The target is a Gcp-like domain-containing protein from an unclassified member of the candidate division Zixibacteria. Its site spans loops, strands and helices, mixing hydrophobic side chains with lysines. The binder is a 119-residue nanobody, numbered sequentially rather than by an antibody scheme.

Target sequence: MKVLGLDSSSSVLALGIIEDNQVRADVKVKLEGNLSEVLVDVFNQALKDLNLKVVDLQALAYSVGPGSFTGLRVGLSFVKGLSFSTGIPIVAVPTLDALASQVNLANTLVVPIIDAKKKLVYSALYTNQNGSIQKISEYMLLPLNKMVEKIPADALFILLEDENFRLTWNKLTDEKNILAKVIPLSPSGVAVAKLGLEKFRKQQVADLSNLEPLYISPVAFKTKKDA

Starting nanobody: QVQLQESGGGLVQAGGSLRLSCAASGSLDDFIEVGWYRQAPGKLRELVAAITLDGGTGYADSVKGRFTISRDNAKNTVYLQMNSLKAEDTAVYYCNAIELEDDEFVQYWGQGTQVTVSS

This is the structural model for those sequences.
């Protein structure tokens, strides 16, 4: 079962192709503000290198955000176009879930962080349960310092790597004298594909007519409806 | 002190359209989120739609596909385009803006504009 994972939520375009549990492609491209020109070339080259056609894929896993809204709209339009023309389903994967899934540490609170500008961040809390990362909070939008102040010192913060956000993080943590365990990670198309495969096997596919980038509000909505 | 001025409310027949405006006294770039809430008689105030600085939007399920929020930064104005209006949309509509000040969320509210949908 072949699944393509795509993340266009940041300054790094990430594309992965998996076949069941095996990684077939893992591509990352630093963007210079020209996602639409680069995306098609990266996609076509990855398929060509594997001697694959689009119709050989069973699912398109897409990282739906939060993140750069312009990048999310461009990437979402691309995968919607592929799905419409081929009938291949799209699987929506929250970007914070994909970040957290790149780390598998027992007994560790994992806290992925995505820059939301204005010293705000998107985040959620994850733990490792039975060998997999499980979300234990809602998706949040809050000030960076409040996020760090409320989390145990032995938690692991994952920064979505971005040059501008790295400077913002360093400035705020220096000003506040914050001591935290931190690793920077890039987006991973493979992580998106792996989570997408899990969702696809559970028949959790997106409705093309309603699929939009994930919205997180500080006060207004939850990003998911209550069950 | 930020001031929000709503306009565009009124009486409209079911199936009709209205466009609400919220003009801010300052730059929209100072807010992390601007949105619309509504309150019908005897009900709690509920969120209708919100838009972020980056243009991300969120909608209540009851208005998805019928209402559209947008912003015009040059005019410091946020709009709510309301189409296919129903009697259930009758309410006072309030503009809301959220600012981050000293690491706290600070909210500002408009005075409200009445929307009445008749059959």
């Amino acid at each position: 079962m072949k699944v393509l994972g795509l993340d266009s939520s940041s300054s790094v375009l990430a594309l992965g192709i998996i076949e069941d549990n095996q990684v077939r492609a893992d591509v990352k491209v630093k963007l210079e503000g020209n996602l639409s020109e680069v995306l098609v070339d990266v996609f076509n080259q990855a398929l060509k290198d594997l001697n694959l056609k689009v119709v050989d894929l069973q699912a398109l896993a897409y990282s739906v955000g939060p993140g750069s809204f312009t990048g999310l709209r461009v990437g979402l339009s691309f995968v919607k176009g592929l799905s419409f023309s081929t009938g291949i389903p799209i699987v929506a994967v929250p970007t914070l879930d994909a970040l957290a899934s790149q780390v598998n540490l027992a007994n560790t609170l994992v806290v992925p962080i995505i820059d939301a500008k204005k010293k705000l961040v998107y985040s959620a809390l994850y733990t490792n349960q039975n060998g997999s990362i499980q979300k234990i909070s809602e998706y949040m939008l809050l000030p960076l310092n409040k996020m760090v102040e409320k989390i145990p010192a032995d938690a692991l913060f994952i920064l979505l790597e971005d040059e501008n956000f790295r400077l913002t993080w360093n400035k705020l943590t220096d000003e506040k004298n914050i001591l935290a365990k931190v690793i920077p990670l890039s987006p991973s198309g493979v992580a998106v594909a792996k989570l997408g495969l899990e969702k696809f096997r559970k028949q959790q596919v997106a409705d093309l007519s309603n699929l939009e980038p994930l919205y997180i509000s500080p006060v207004a909505f939850k990003t998911k409806k209550d069950a | 002190q930020v001031q929000l001025q709503e306009s565009g409310g009124g009486l409209v027949q079911a199936g009709g359209s209205l466009r609400l405006s919220c003009a801010a006294s300052g730059s929209l770039d100072d807010f992390i989120e601007v949105g619309w809430y509504r309150q019908a008689p005897g009900k709690l105030r509920e969120l209708v739609a919100a838009i972020t600085l980056d243009g991300g939007t969120g909608y209540a399920d009851s208005v998805k596909g019928r209402f559209t929020i947008s912003r015009d930064n040059a005019k410091n104005t946020v709009y709510l385009q309301m189409n296919s209006l129903k009697a259930e949309d009758t309410a006072v509509y309030y503009c809301n803006a959220i600012e981050l000040e000293d690491d706290e969320f600070v909210q500002y509210w408009g005075q409200g504009t009445q929307v009445t949908v008749s059959s």

At the start, the nanobody's CDR3 covers target L120, P143, P218 and V219, its CDR2 lies against target Y215 and K118, and its CDR1 reaches target K118, L120 and Y215. All structures and outcomes here are computed predictions, and real binding may differ. Each variant is built on the current lead, initially the starting design.

## G58D/D103F

Versus the current lead, G58D/D103F is predicted to be the weaker binder. Binder G58 grazes target Y215 and F221, while binder D103 hydrogen-bonds to target N145, which a phenylalanine side chain cannot do. The variant has no reliable pose, and either swap could be responsible.

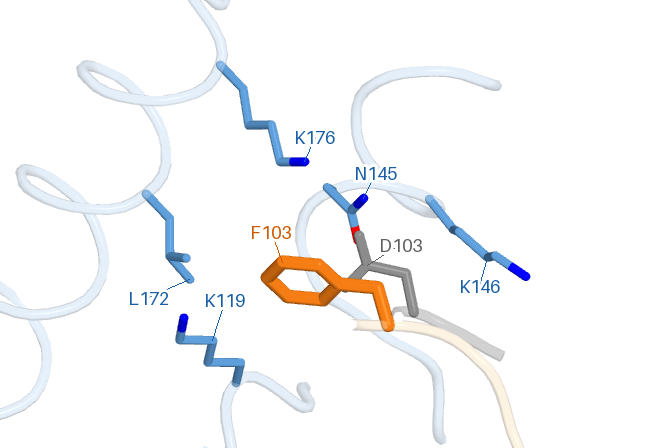
D103F laid onto the earlier design's pose near target N145 and K146, with the old side chain gray, the new one orange and target residues blue. Here and below, any dashes link polar atoms that lie close in one sampled model; the text goes by what most predictions agree on, which may be fewer bonds.

## D103L

For D103L, the computed verdict is unfavorable. No trustworthy pose emerges, but this swap isolates position 103. Leucine is close to aspartate in size, so the likely cost is losing the hydrogen bond to target N145 or the negative charge near target K146.

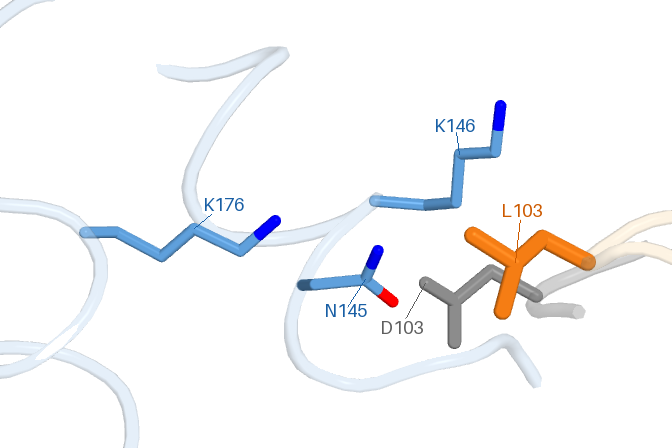
D103L beside target N145, K146 and K176.

## G56L/F105E

Once G56L/F105E is in the sequence, affinity is expected to be lower. Binder G56 only brushes target F69 and Y215, whereas binder F105 rests on target L120, P143 and P218. Glutamate plausibly suits that nonpolar patch poorly, though the variant's placement is uncertain and L56 may share the blame.

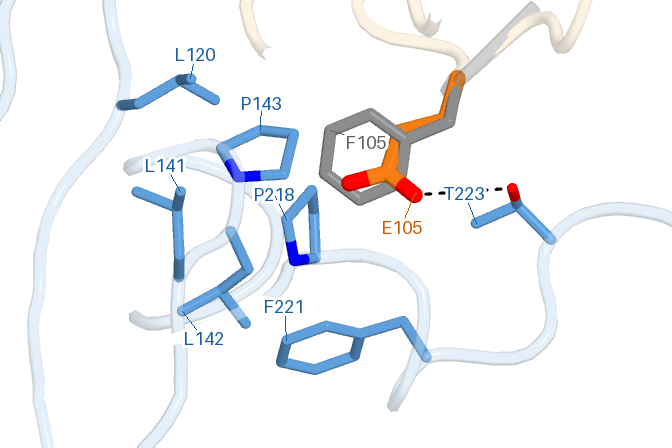
F105E among target L120, L141, L142, P143 and P218.

## I98L/L100W

Modelled binding worsens with I98L/L100W. Binder I98 sits against target P218 and V219, and binder L100 against target L120. Altered branching or the bulky indole may spoil that fit, but there is no dependable pose to check.

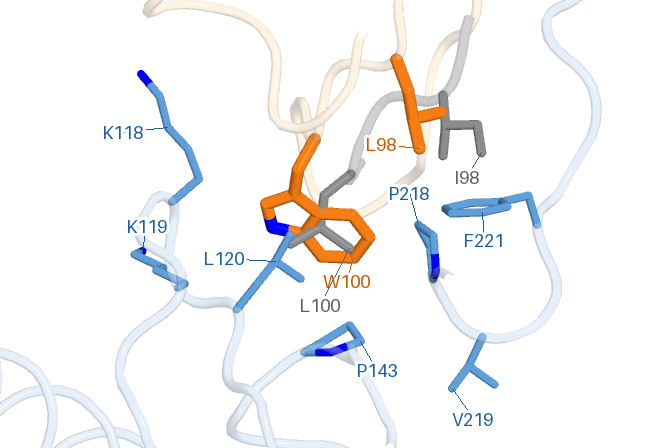
I98L/L100W near target L120, P143, P218 and V219.

## I32D/D103R

Against the current lead, I32D/D103R is predicted to bind more weakly. Binder I32 loses the hydrophobic side chain that meets target L120, and binder D103, the partner of target N145, turns positive near target lysines. Either could hurt, and the new contacts remain unresolved.

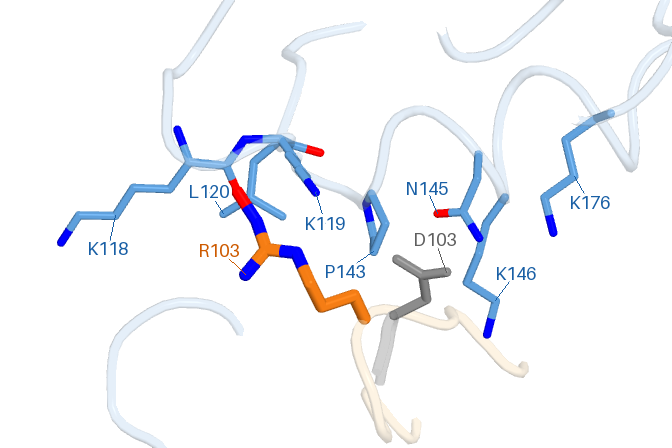
D103R with target N145, K146 and K176.

## D29H/D103H

The prediction for D29H/D103H is unfavorable. In the current lead, binder D29 makes a backbone hydrogen bond with target K118, and binder D103 bonds to target N145. The histidines cannot be placed with confidence. Every replacement of D103 has accompanied a setback, although only D103L tests it alone.

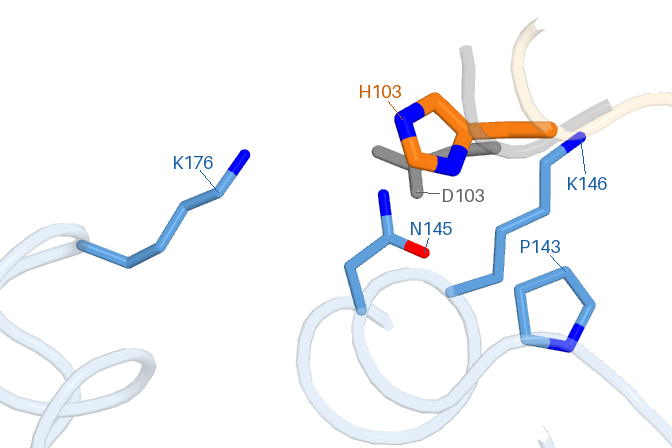
D103H near target P143, N145 and K146.

## G58F

With G58F in place, computed affinity is higher. Binder G58 hardly reaches target Y215 and F221, but phenylalanine settles against Y215. The ring probably fills space that glycine leaves empty. This variant becomes the current lead.

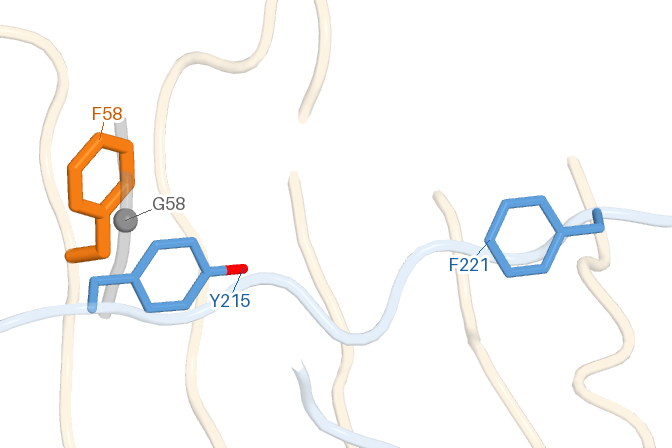
G58F beside target Y215 and F221.

## L100D

Predicted binding worsens sharply with L100D. Binder L100 leans on target L120, and the aspartate variant finds no convincing pose. While position 100 makes this hydrophobic contact, a short, charged side chain appears to be a costly substitute.

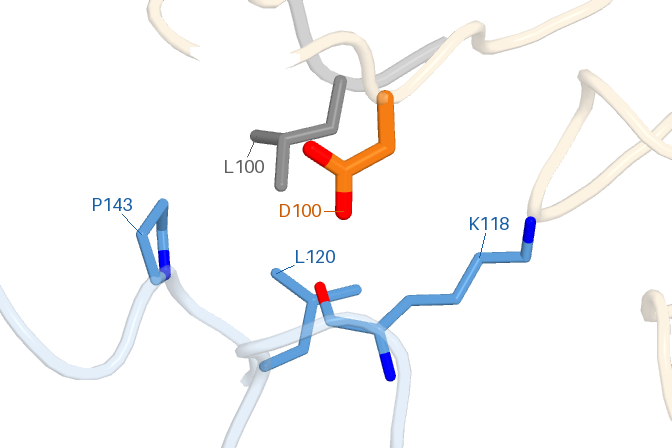
L100D laid onto the earlier design's pose, with target K118, L120 and P143.

## F105L

Compared with the current lead, F105L is expected to be the weaker binder. Binder F105 spreads across target L120, L141, L142, P143, P218 and V219. Leucine keeps only L120 and P143 of these, adding target F221 and a backbone-to-backbone hydrogen bond with target K222.

Elsewhere, binder L100 trades target L120 for P143, and binder D103 loses target N145. New contacts, including a salt bridge from binder E101 to target K224, apparently cannot make up for the ring's broad coverage.

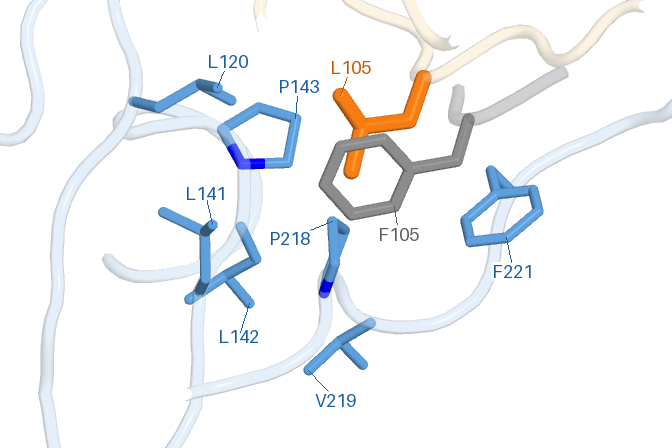
F105L among target L120, L141, L142, P143, P218, V219 and F221.

## L53S/G56S

For L53S/G56S, the modelled verdict is strongly unfavorable. Binder L53 lies along target K118, and binder G56 skims target F69. Serine may be too small and polar to cover the lysine's hydrocarbon stem, but the swaps are not separated and the resulting pose is unreliable.

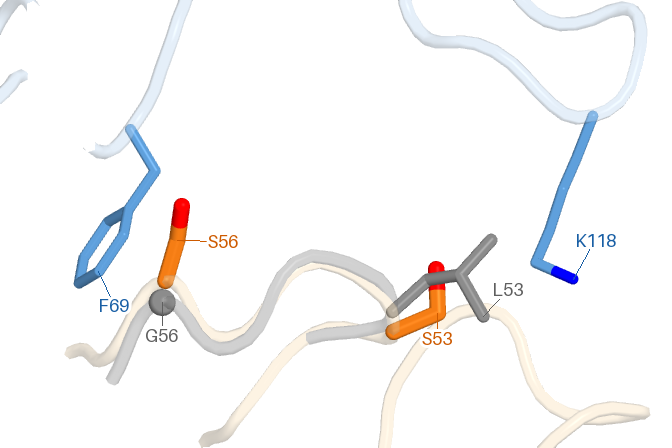
L53S/G56S near target F69 and K118.

## G56F/V106Y

Once G56F/V106Y is introduced, predicted affinity is about unchanged. Binder G56 and V106 make only glancing contact with target F69 and K222, respectively. The new F56 presses on target F69, L72 and P213, and the new Y106 on target K222 and K224. Binder E99 and E101 also gain salt bridges to target K224. These added contacts do not explain the flat result, and neither swap is kept.

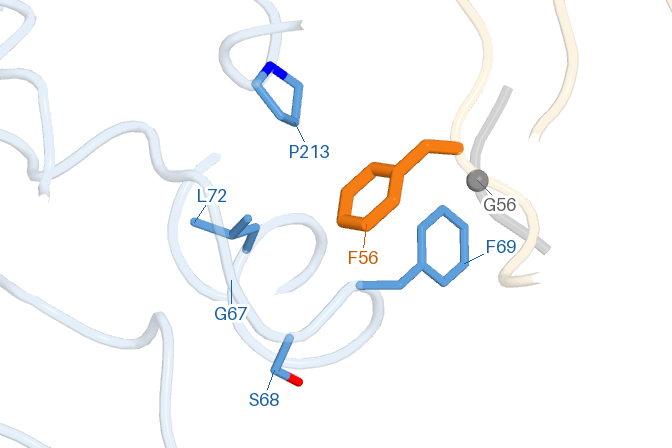
G56F with target F69, L72 and P213.

## T52V/G55E

Computed binding improves with T52V/G55E. By this stage binder T52 has no steady partner, whereas valine meets target F69 and Y215. Binder G55 scarcely contacts target F69. Glutamate lies against that ring, hydrogen-bonds to target T70, makes a backbone hydrogen bond with target R73 and forms a salt bridge with target K117.

The pose shifts, and binder D54 gains a salt bridge to target K118. Nonpolar contact and charge pairing may both help, so neither swap takes sole credit. Both join G58F in the current lead.

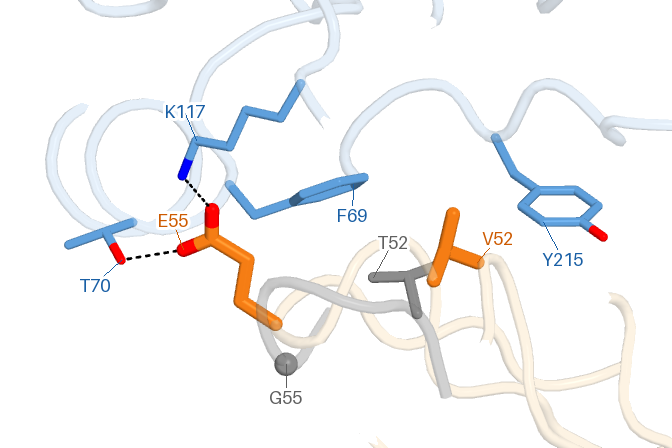
T52V/G55E among target F69, T70, K117 and Y215.

## D29S/L100D

Versus the current lead, D29S/L100D is predicted to be the stronger binder. Binder S29 keeps the backbone hydrogen bond with target K118. Binder L100 by now only grazes the target around L120 and P143, as does D100. Binder D103 gains contact with target P143 and K146, while binder I32 loses target K118.

L100D alone was very damaging earlier. The shifted pose may have made leucine dispensable, or D29S may compensate. Both swaps are carried forward.

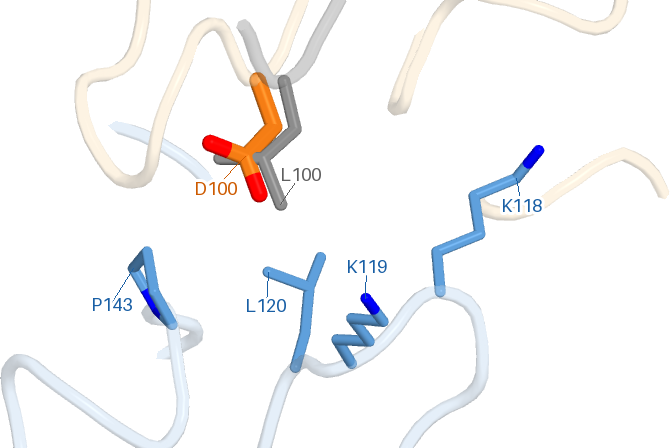
L100D near target K118, K119, L120 and P143.

## I32A/T57Q

The predicted verdict on I32A/T57Q is strongly unfavorable. Binder I32 nestles against target L120 and P218, which alanine hardly reaches. Binder T57 hydrogen-bonds to target R73, while glutamine finds no stable partner. Binder K64 also loses its bond to the backbone of target N210. Any of these losses could matter, and both swaps are dropped.

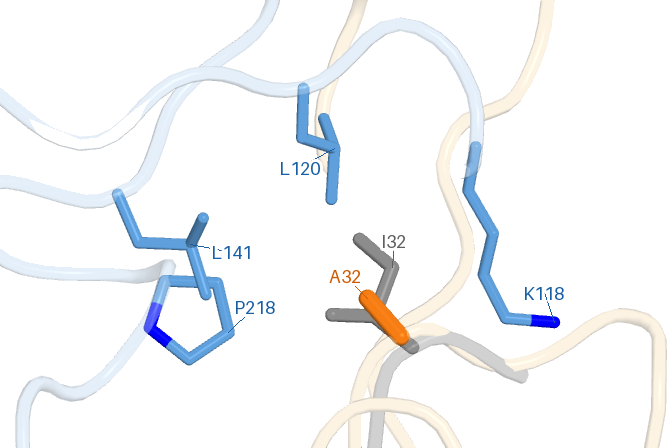
I32A beside target K118, L120, L141 and P218.

## Final design

The best design overall is D29S/T52V/G55E/G58F/L100D. It is predicted to bind far better than the start, with moderate confidence in its interface.

Final nanobody: QVQLQESGGGLVQAGGSLRLSCAASGSLSDFIEVGWYRQAPGKLRELVAAIVLDEGTFYADSVKGRFTISRDNAKNTVYLQMNSLKAEDTAVYYCNAIEDEDDEFVQYWGQGTQVTVSS

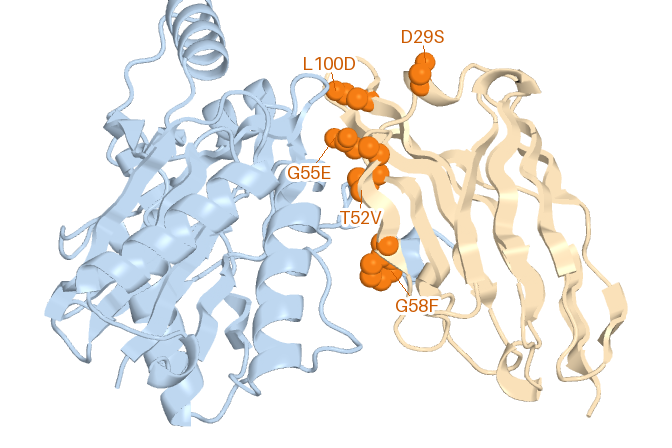
The whole final complex, with the target pale blue, the binder pale orange and side chains that differ from the start as orange spheres.

## What the target wants

The predictions favor hydrophobic cover for the target surface around L120, P143 and P218, supplied by an aromatic at binder 105 and isoleucines at 32 and 98. Target Y215 suits a ring at binder 58, the only gain traced to a single swap, alongside a hydrogen bond from binder E33. Aliphatic side chains at binder 52 and 53 meet target F69 and K118, respectively.

Around these patches, the models favor acids facing lysines: binder D54 with target K118, binder E55 with target K117, and binder D103 with target K146 and neighboring N145. Binder T57 adds a hydrogen bond to target R73.

The predictions argue against replacing binder D103 or F105 and, on the weaker evidence of paired swaps, against shrinking binder I32 or L53. Aspartate at binder 100 appears acceptable only in the later context, and extra bulk at binder 56 and 106 adds contacts without a predicted gain.